# Designing an antibody Fv against a Mucorales YCII-related protein

The target is a YCII-related domain-containing protein from Mucorales.

Target sequence: MNRAKDMVKKQFLVVIRDFKDPECIQRRMAARPKHLEMAQNSHPDYIVCGGAIFDSHETRKMVGSAMICQAESEDELRQKIAQDPYVLGKVWESWDVYPYRNAIGLKELEQQPV

Starting antibody Fv, numbered sequentially along each chain: VH: EVQLVQSGAEVKKPGESLRISCKGSGYRSTILVISWVRQMPGKGLEWMGRIFILDGFTNYSPSFQGHVTLSADKSISTAYLQWSSLKASDTAIYYCARERYDGDSYSASWGQGTLVTVSS VL: DIQMTQSPSSLSASVGDRVTITCRASQSIGNDLNWYQQKPGKAPKLLIYAASNLQSGVPSRFSGRLSGTDFTLTISSLQPEDFATYYCQQEYGTTYTFGQGTKVEIK

Co-folded model of the target and the binder:
Amino acid sequence: MNRAKDMVKKQFLVVIRDFKDPECIQRRMAARPKHLEMAQNSHPDYIVCGGAIFDSHETRKMVGSAMICQAESEDELRQKIAQDPYVLGKVWESWDVYPYRNAIGLKELEQQPV
Amino acid sequence: EVQLVQSGAEVKKPGESLRISCKGSGYRSTILVISWVRQMPGKGLEWMGRIFILDGFTNYSPSFQGHVTLSADKSISTAYLQWSSLKASDTAIYYCARERYDGDSYSASWGQGTLVTVSS
Amino acid sequence: DIQMTQSPSSLSASVGDRVTITCRASQSIGNDLNWYQQKPGKAPKLLIYAASNLQSGVPSRFSGRLSGTDFTLTISSLQPEDFATYYCQQEYGTTYTFGQGTKVEIK
């Protein structure tokens, strides 16, 4: 039995769009302390890196999020996203999930030997 | 448990600049959000603003917007409150406070306060 | 900006009395309200979060309640260590506010 490697995680790129109503930024900033604490507590096992998407570098209004995540499956990942404080707080409207493999720059994404 | 340790008391003159600090310490203490709170002598608590340590984003109370600057150095888990030109009316105790969420639980930790005295 | 109107500004009470302090929010804030206790020369101490949840280590004589935009803190049987100033604080949205405070003094 090789239990130590049954839990090898897959990597995903997640690109997220906020709701577009003018009150969304208020909801985002209200939920942000909970979201960041959850993200920090799940780093690097679930969220390897992440940040806000701005409408521009000049105005820096947050309009979405991008994350590199780990999970055993896309279904597990989507379940975790659905429980995010930003989903529960009606900040995140939609998200695209891409199978991902990191090539450079993030040591936390290196695969462990199986 | 997180401890917030603030810089020591300050005696300043009107027109001088000042930066005071709030440093987090503790085993699990990546501090994410710090609020600053003013208490003028004999008065109540006034929320000044908050800063997200990880990326430096701030929200200010309208009463303090443009009058103080919040900043942070995430590498040393430290938040700063800064004045470019102090006034006598800035004489007060200044607290930093940290909010923490753990599932459905919430807690708040407070620094010991920094007395700032501004007089000619 | 959300205003928190706290009353009374002060009260005198005896050990054993039931004490009630109120805050009214200028708009709906759900249950995003905390209650703090502050003694002279000390930092505030969190008593109640989310309007009605007792912080760990806080005596059960403290309780919180909300109805609409009205929030109450109740001390069911005042103890000598409860003589302090109490503040509500809203945490709705991005800018927080405190009530003006209620000083509870020994009669």
């Amino acid at each position: 039995m090789n239990r130590a490697k049954d839990m090898v995680k897959k990597q995903f790129l997640v690109v997220i769009r906020d709701f577009k109503d003018p009150e969304c930024i208020q909801r985002r900033m209200a939920a942000r302390p909970k979201h960041l604490e959850m993200a920090q507590n799940s780093h690097p096992d679930y969220i390897v890196c992440g940040g806000a998407i701005f409408d521009s570098h000049e105005t820096r209004k947050m309009v979405g999020s991008a994350m590199i995540c780990q999970a055993e499956s896309e279904d597990e990942l989507r379940q975790k996203i659905a429980q995010d404080p930003y989903v529960l707080g009606k900040v995140w409207e939609s998200w695209d999930v891409y199978p991902y493999r990191n090539a450079i720059g993030l040591k936390e994404l290196e695969q462990q030997p199986v | 448990e997180v401890q917030l340790v603030q810089s020591g008391a300050e005696v300043k003159k009107p027109g001088e600049s000042l930066r005071i600090s709030c440093k987090g310490s503790g085993y699990r203490s990546t501090i994410l959000v710090i609020s600053w709170v003013r208490q003028m002598p004999g008065k109540g608590l006034e929320w000044m603003g908050r800063i997200f340590i990880l990326d430096g984003f701030t929200n200010y109370s309208p009463s303090f917007q443009g009058h103080v600057t919040l900043s942070a150095d995430k590498s040393i888990s430290t938040a700063y409150l800064q004045w470019s030109s102090l006034k006598a009316s800035d004489t007060a105790i200044y607290y930093c406070a940290r909010e923490r969420y753990d599932g459905d639980s919430y807690s708040a930790s407070w620094g010991q306060g920094t007395l700032v005295t501004v007089s000619s | 900006d959300i205003q928190m109107t706290q009353s009374p500004s002060s009260l005198s009470a005896s050990v054993g009395d039931r004490v009630t302090i109120t805050c009214r929010a200028s708009q709906s804030i759900g249950n995003d309200l905390n209650w703090y206790q502050q003694k002279p020369g000390k930092a505030p101490k969190l008593l109640i979060y989310a309007a009605s949840n007792l912080q760990s280590g806080v005596p059960s004589r403290f309780s919180g309640r909300l109805s609409g935009t009205d929030f109450t803190l109740t001390i069911s049987s005042l103890q000598p260590e409860d003589f302090a100033t109490y503040y509500c604080q809203q945490e709705y949205g991005t800018t927080y506010t405190f009530g003006q405070g209620t000083k509870v003094e020994i009669k």

Nothing here comes from a measurement: every structure and every outcome is a computed prediction.

## 1. Heavy-chain D55E

With heavy-chain D55E, the modelled interface deteriorates sharply relative to the starting antibody, our initial working design. D55, in CDR-H2, forms a salt bridge with target R32. Glutamate keeps the negative charge and adds one methylene, yet the variant cannot be placed reliably on the target. This suggests that the reach of the carboxylate matters as well as its charge.

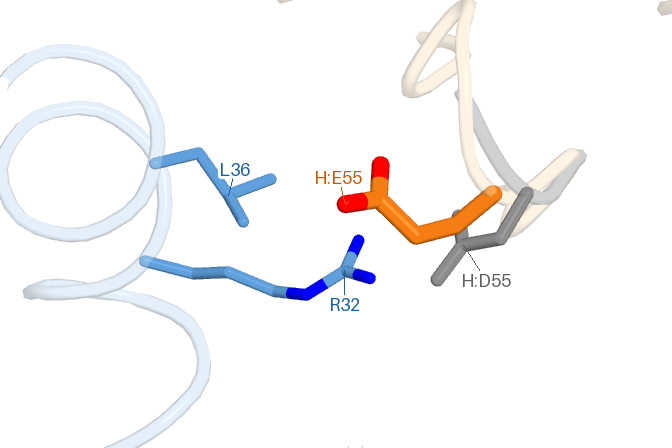
Heavy-chain D55E overlaid on the working design's pose, with the old side chain in gray, the new one in orange, and target R32 and L36 in blue. In every panel, a dashed line is a polar contact in that particular model; the text follows the consensus of the predictions, so the two can differ.

## 2. Heavy-chain F52I + D55I

Heavy-chain F52I + D55I scores far below the working design. In CDR-H2, F52 rests against target R32, P33 and L36, while D55 pairs with that same arginine. The isoleucines remove both a flat ring and a charge, and no dependable binding mode emerges. This variant alone cannot tell us how much each loss costs.

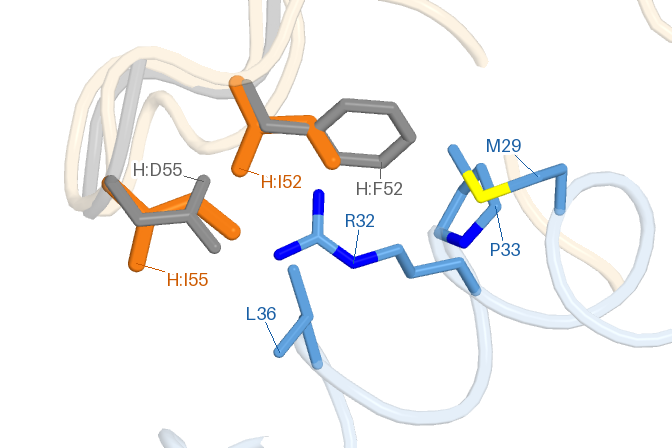
Heavy-chain F52I + D55I overlaid on the earlier pose, beside target M29, R32, P33 and L36.

## 3. Heavy-chain F52Y

Heavy-chain F52Y is predicted to be strongly deleterious. Tyrosine retains the ring that lies against target R32, P33 and L36, adding only a hydroxyl. That polar group may lack room or a hydrogen-bond partner, though the variant's placement is too uncertain to show it.

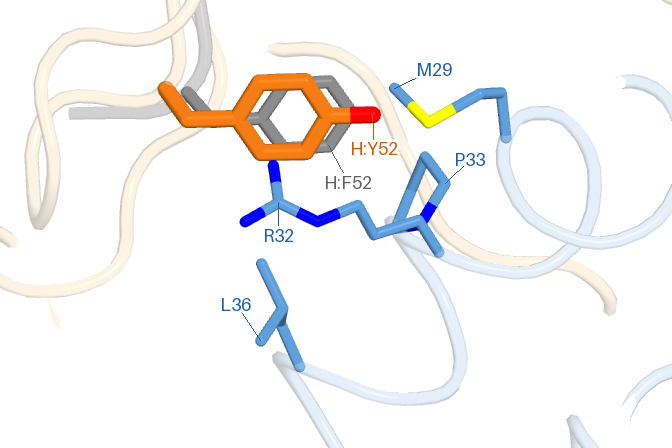
Heavy-chain F52Y superimposed on the earlier pose, with target M29, R32, P33 and L36.

## 4. Heavy-chain Y101R

The heavy-chain Y101R variant scores below the working design. Y101, in CDR-H3, lies against target P33 and K34, whereas the arginine's contacts cannot be assigned with confidence. An aromatic ring suits proline and the hydrocarbon stem of lysine, so the likely costs are losing that surface and bringing a positive charge near target K34.

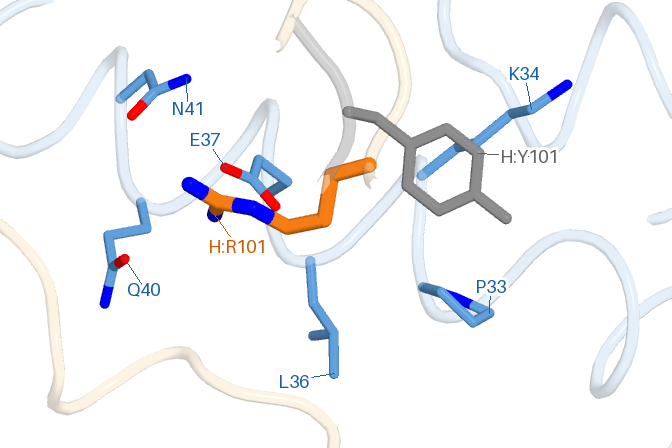
Heavy-chain Y101R overlaid on the earlier pose, near target residues including P33, K34 and E37.

## 5. Heavy-chain D55S

Heavy-chain D55S makes the modelled interface deteriorate greatly. Serine is small and polar, but it cannot replace the salt bridge to target R32, and the antibody's position becomes uncertain. Read alongside D55E, this implies that the site needs both aspartate's charge and its short length.

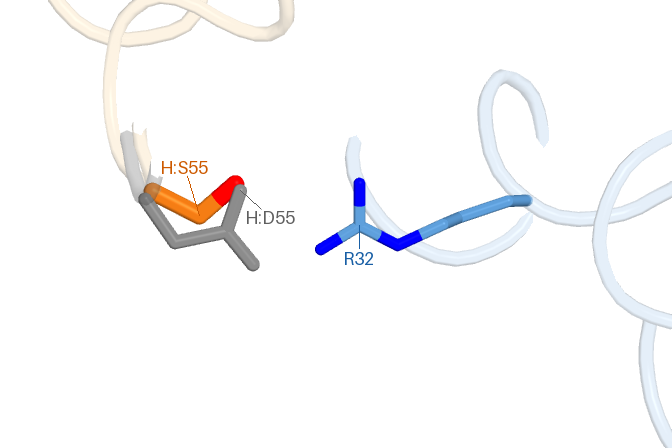
Heavy-chain D55S and target R32, shown in the earlier pose.

## 6. Heavy-chain F57N

The prediction for heavy-chain F57N is strongly deleterious. F57, another CDR-H2 aromatic, leans on M62 in a target loop. Methionine makes a good partner for a phenyl ring, and the smaller, polar asparagine probably cannot supply the same hydrophobic contact. The variant gives no trustworthy geometry in which to check this.

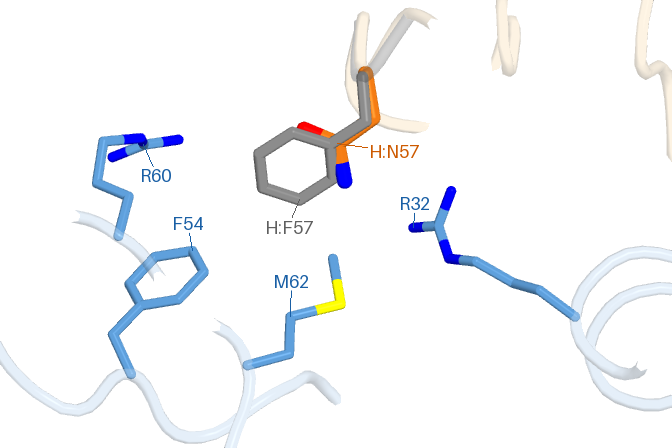
Heavy-chain F57N laid over the earlier pose, with target R32, F54, R60 and M62.

## 7. Heavy-chain R50I

Heavy-chain R50I scores far below the working design. R50, in CDR-H2, donates a hydrogen bond to the backbone of target M29. Isoleucine is shorter and has no side-chain donor, which may explain why the antibody no longer settles into a clear orientation.

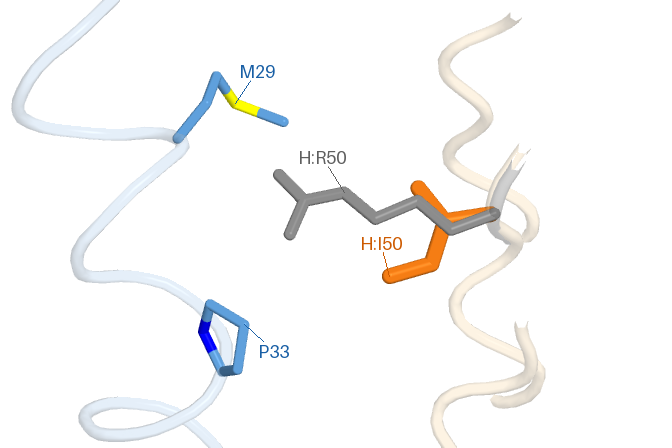
Heavy-chain R50I superimposed on the earlier pose, next to target M29 and P33.

## 8. Light-chain G93N

Light-chain G93N is predicted to be roughly neutral. G93, in CDR-L3, only grazes target Q26 and A30, and asparagine makes just a glancing contact with Q26. Heavy-chain F57 picks up a contact with target R32, without evident benefit. Position 93 seems peripheral, and the starting antibody remains the working design.

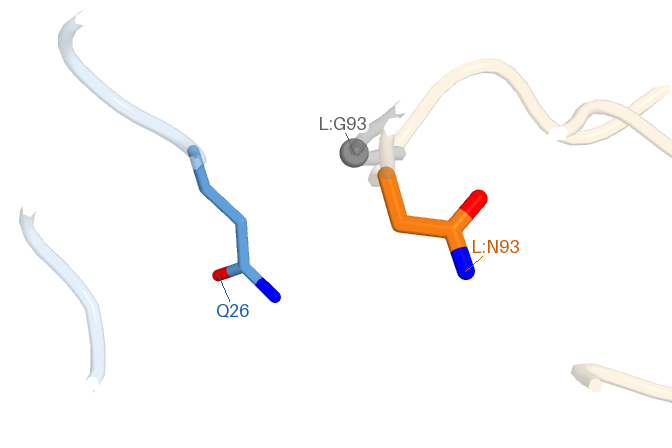
Light-chain G93N near target Q26, with the previous binder overlaid on the new pose.

## 9. Heavy-chain F52M

With heavy-chain F52M, the modelled interface deteriorates severely. Methionine is hydrophobic, but it offers target R32, P33 and L36 a flexible chain in place of a rigid ring, and the resulting complex is poorly defined. Together with the tyrosine result, this points to a need for a side chain that is both flat and nonpolar.

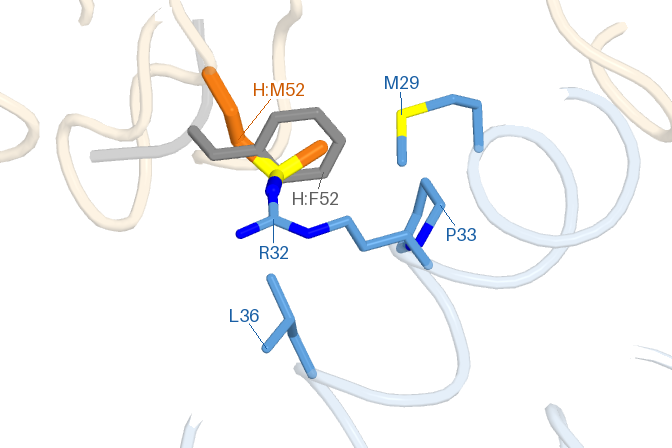
Heavy-chain F52M among target M29, R32, P33 and L36.

## 10. Heavy-chain L32T + R50F

Heavy-chain L32T + R50F is predicted to be highly deleterious. L32, in CDR-H1, sits against target L36, E37 and Q40, and threonine has less nonpolar surface to offer them. Phenylalanine, meanwhile, cannot make R50's hydrogen bond to the target M29 backbone. The new contacts cannot be read reliably. Since replacing R50 alone is already costly in variant 7, the effect of L32T remains open.

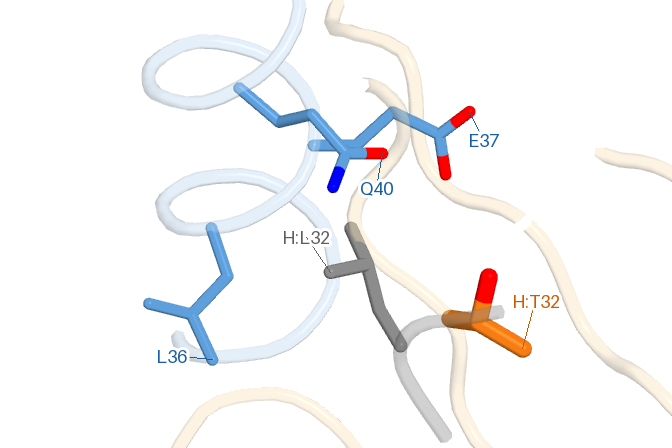
Heavy-chain L32T overlaid on the earlier pose, with target L36, E37 and Q40.

## 11. Light-chain T94Y

With light-chain T94Y, the modelled interface improves, and this variant becomes the working design. T94, in CDR-L3, contacts target M29. Tyrosine keeps that contact, extends to target I25 and K61, and forms a hydrogen bond with the backbone of target M62.

The antibody also shifts, bringing heavy-chain L32 against target P33, heavy-chain L54 against target E37, and heavy-chain D55 against target L36. The benefit plausibly comes from a larger side chain covering more of the target, from the adjusted pose, or from both.

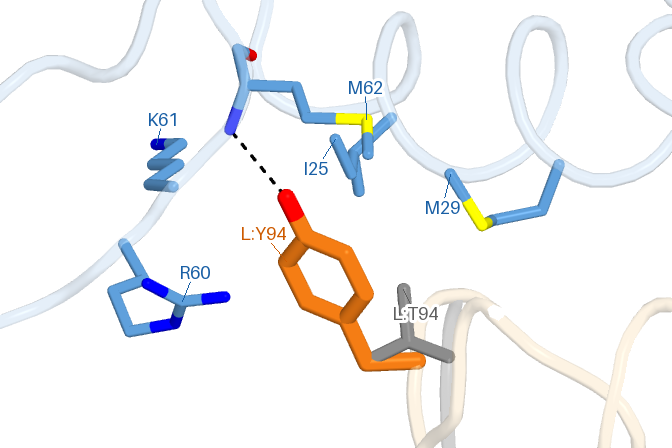
Light-chain T94Y with target I25, M29, R60, K61 and M62, the previous binder overlaid on the new pose.

## 12. Light-chain Y94I

Light-chain Y94I scores above the tyrosine version and replaces it as the working design. Isoleucine keeps the contact with target I25 but gives up M29, K61 and the hydrogen bond to M62. As the pose moves again, heavy-chain I31 meets target L36 and E37, and heavy-chain F57 meets target M29. Heavy-chain L32, F52 and L54 lose touch with target P33, M29 and E37, respectively.

The contacts at position 94 do not explain the gain by themselves. One reading that fits both tyrosine and isoleucine is that the site prefers more nonpolar surface than threonine provides, with the compact isoleucine letting the other loops sit more favorably.

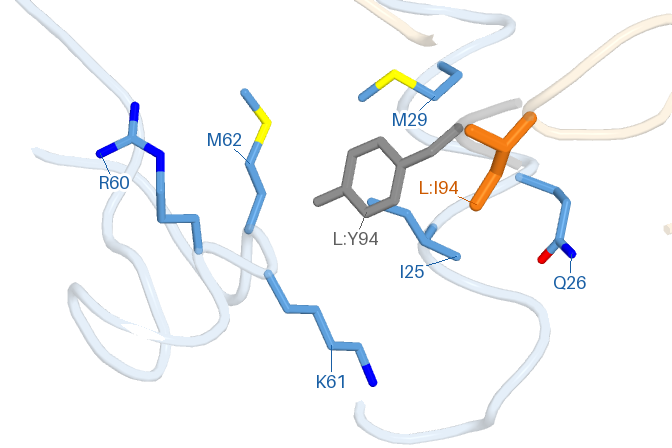
Light-chain Y94I with target I25, Q26, M29, R60, K61 and M62.

## 13. Heavy-chain F52Y

Heavy-chain F52Y, now in the presence of light-chain I94, scores far below the working design. Here F52 lies against target R32 and P33, and adding the hydroxyl again leaves the binding mode unresolved. The same result in two backgrounds strengthens the inference that this ring has no place for a polar tip.

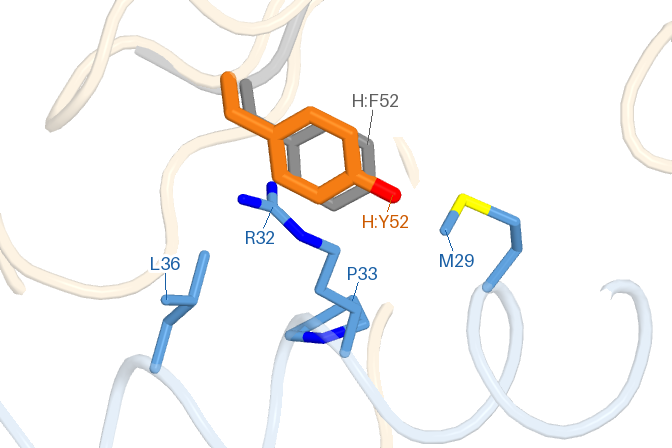
Heavy-chain F52Y overlaid on the working design's pose, beside target M29, R32, P33 and L36.

## 14. Heavy-chain L54V + light-chain E91H

Heavy-chain L54V + light-chain E91H is predicted to be beneficial, and both substitutions enter the working design. L54, in CDR-H2, presses against target L36, while the shorter valine only brushes target R32 and L36. Light-chain position 91, in CDR-L3, has no consistent target contact as either glutamate or histidine.

The antibody repositions so that heavy-chain L32 regains target L36, E37 and Q40. Heavy-chain I31 leaves target L36 and E37, and heavy-chain V33 leaves target P33. Trimming position 54 might let L32 settle in, or removing the charge at 91 might reshape nearby loops. Neither substitution is tested alone, so the credit belongs to the pair.

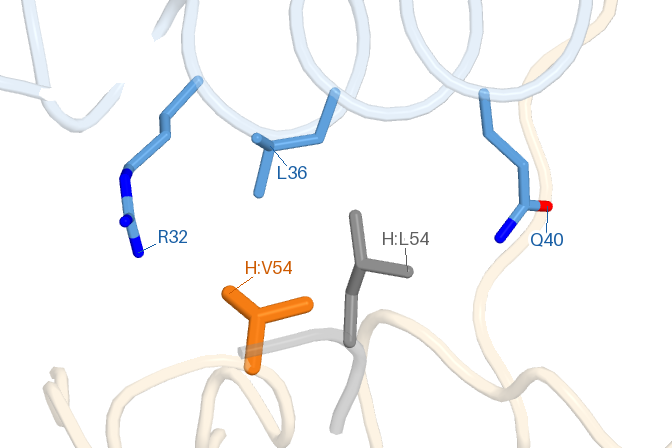
Heavy-chain L54V alongside target R32, L36 and Q40.

## 15. Heavy-chain G103D

Heavy-chain G103D causes the modelled interface to deteriorate sharply, so the working design keeps its glycine. G103, in CDR-H3, lightly touches target K34, and aspartate finds no lasting partner on the target. Neighboring heavy-chain D104 loses its salt bridge to target K34, and light-chain I94 loses contact with target Q26. Glycine may permit a loop shape that aims D104 at the lysine, which a second, adjacent carboxylate could upset.

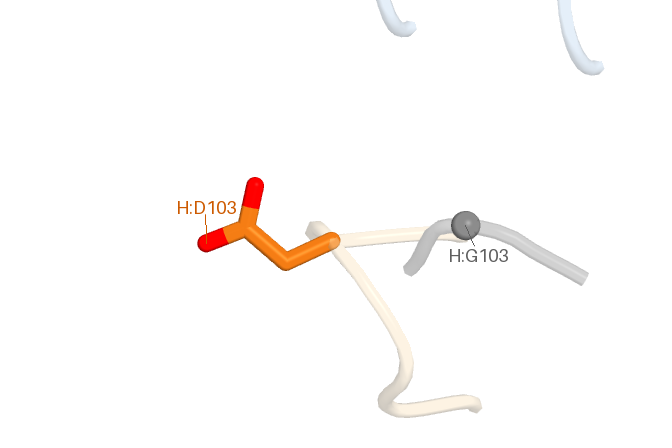
Heavy-chain G103D, with no target residue close enough to be drawn.

## The final design and what the target wants

The best design overall is variant 14, which scores far above the starting antibody. Relative to the start, it carries heavy-chain L54V and light-chain E91H + T94I.

Final sequence: VH: EVQLVQSGAEVKKPGESLRISCKGSGYRSTILVISWVRQMPGKGLEWMGRIFIVDGFTNYSPSFQGHVTLSADKSISTAYLQWSSLKASDTAIYYCARERYDGDSYSASWGQGTLVTVSS VL: DIQMTQSPSSLSASVGDRVTITCRASQSIGNDLNWYQQKPGKAPKLLIYAASNLQSGVPSRFSGRLSGTDFTLTISSLQPEDFATYYCQQHYGITYTFGQGTKVEIK

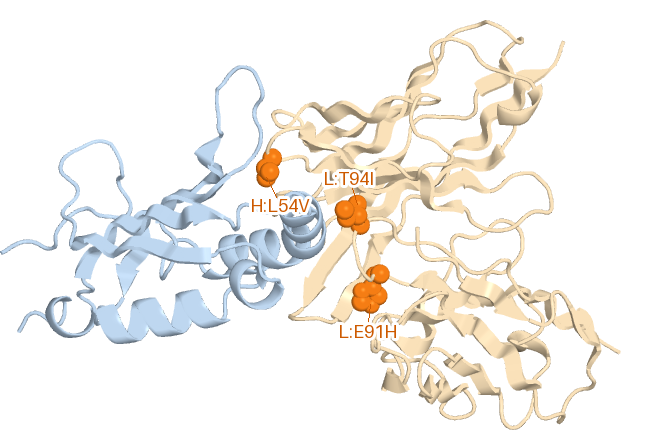
The whole final complex, with the target in pale blue, the binder in pale orange and the side chains that differ from the start as orange spheres.

This confidently modelled interface covers helical target residues from Q26 to Q40 and extends to target F54 and M62.

At its center, the predictions favor keeping four heavy-chain CDR-H2 residues. R50 supplies a long hydrogen-bond donor for the target M29 backbone and rests on target P33. F52 lays an unmodified phenyl ring against target R32, P33 and L36. D55 offers target R32 a short acidic side chain, and F57 gives target F54 and M62 an aromatic partner.

Around them, the favored design sets the ring of heavy-chain Y101 against target P33 and K34, and the aliphatic heavy-chain L32 against target L36, E37 and Q40. Heavy-chain R100 and D104 form salt bridges with target E37 and K34, respectively, although neither is tested by substitution. At light-chain 94, the predictions prefer isoleucine over tyrosine and both over threonine, with I94 finally lying against target Q26, M29 and A30. Heavy-chain V54 and light-chain H91 are favored together.

In the heavy chain, the predictions argue against replacing the central residues even with close relatives, putting a positive charge at 101, or swapping G103 for an acid. The predicted gains come from preserving that center and adjusting the positions around it.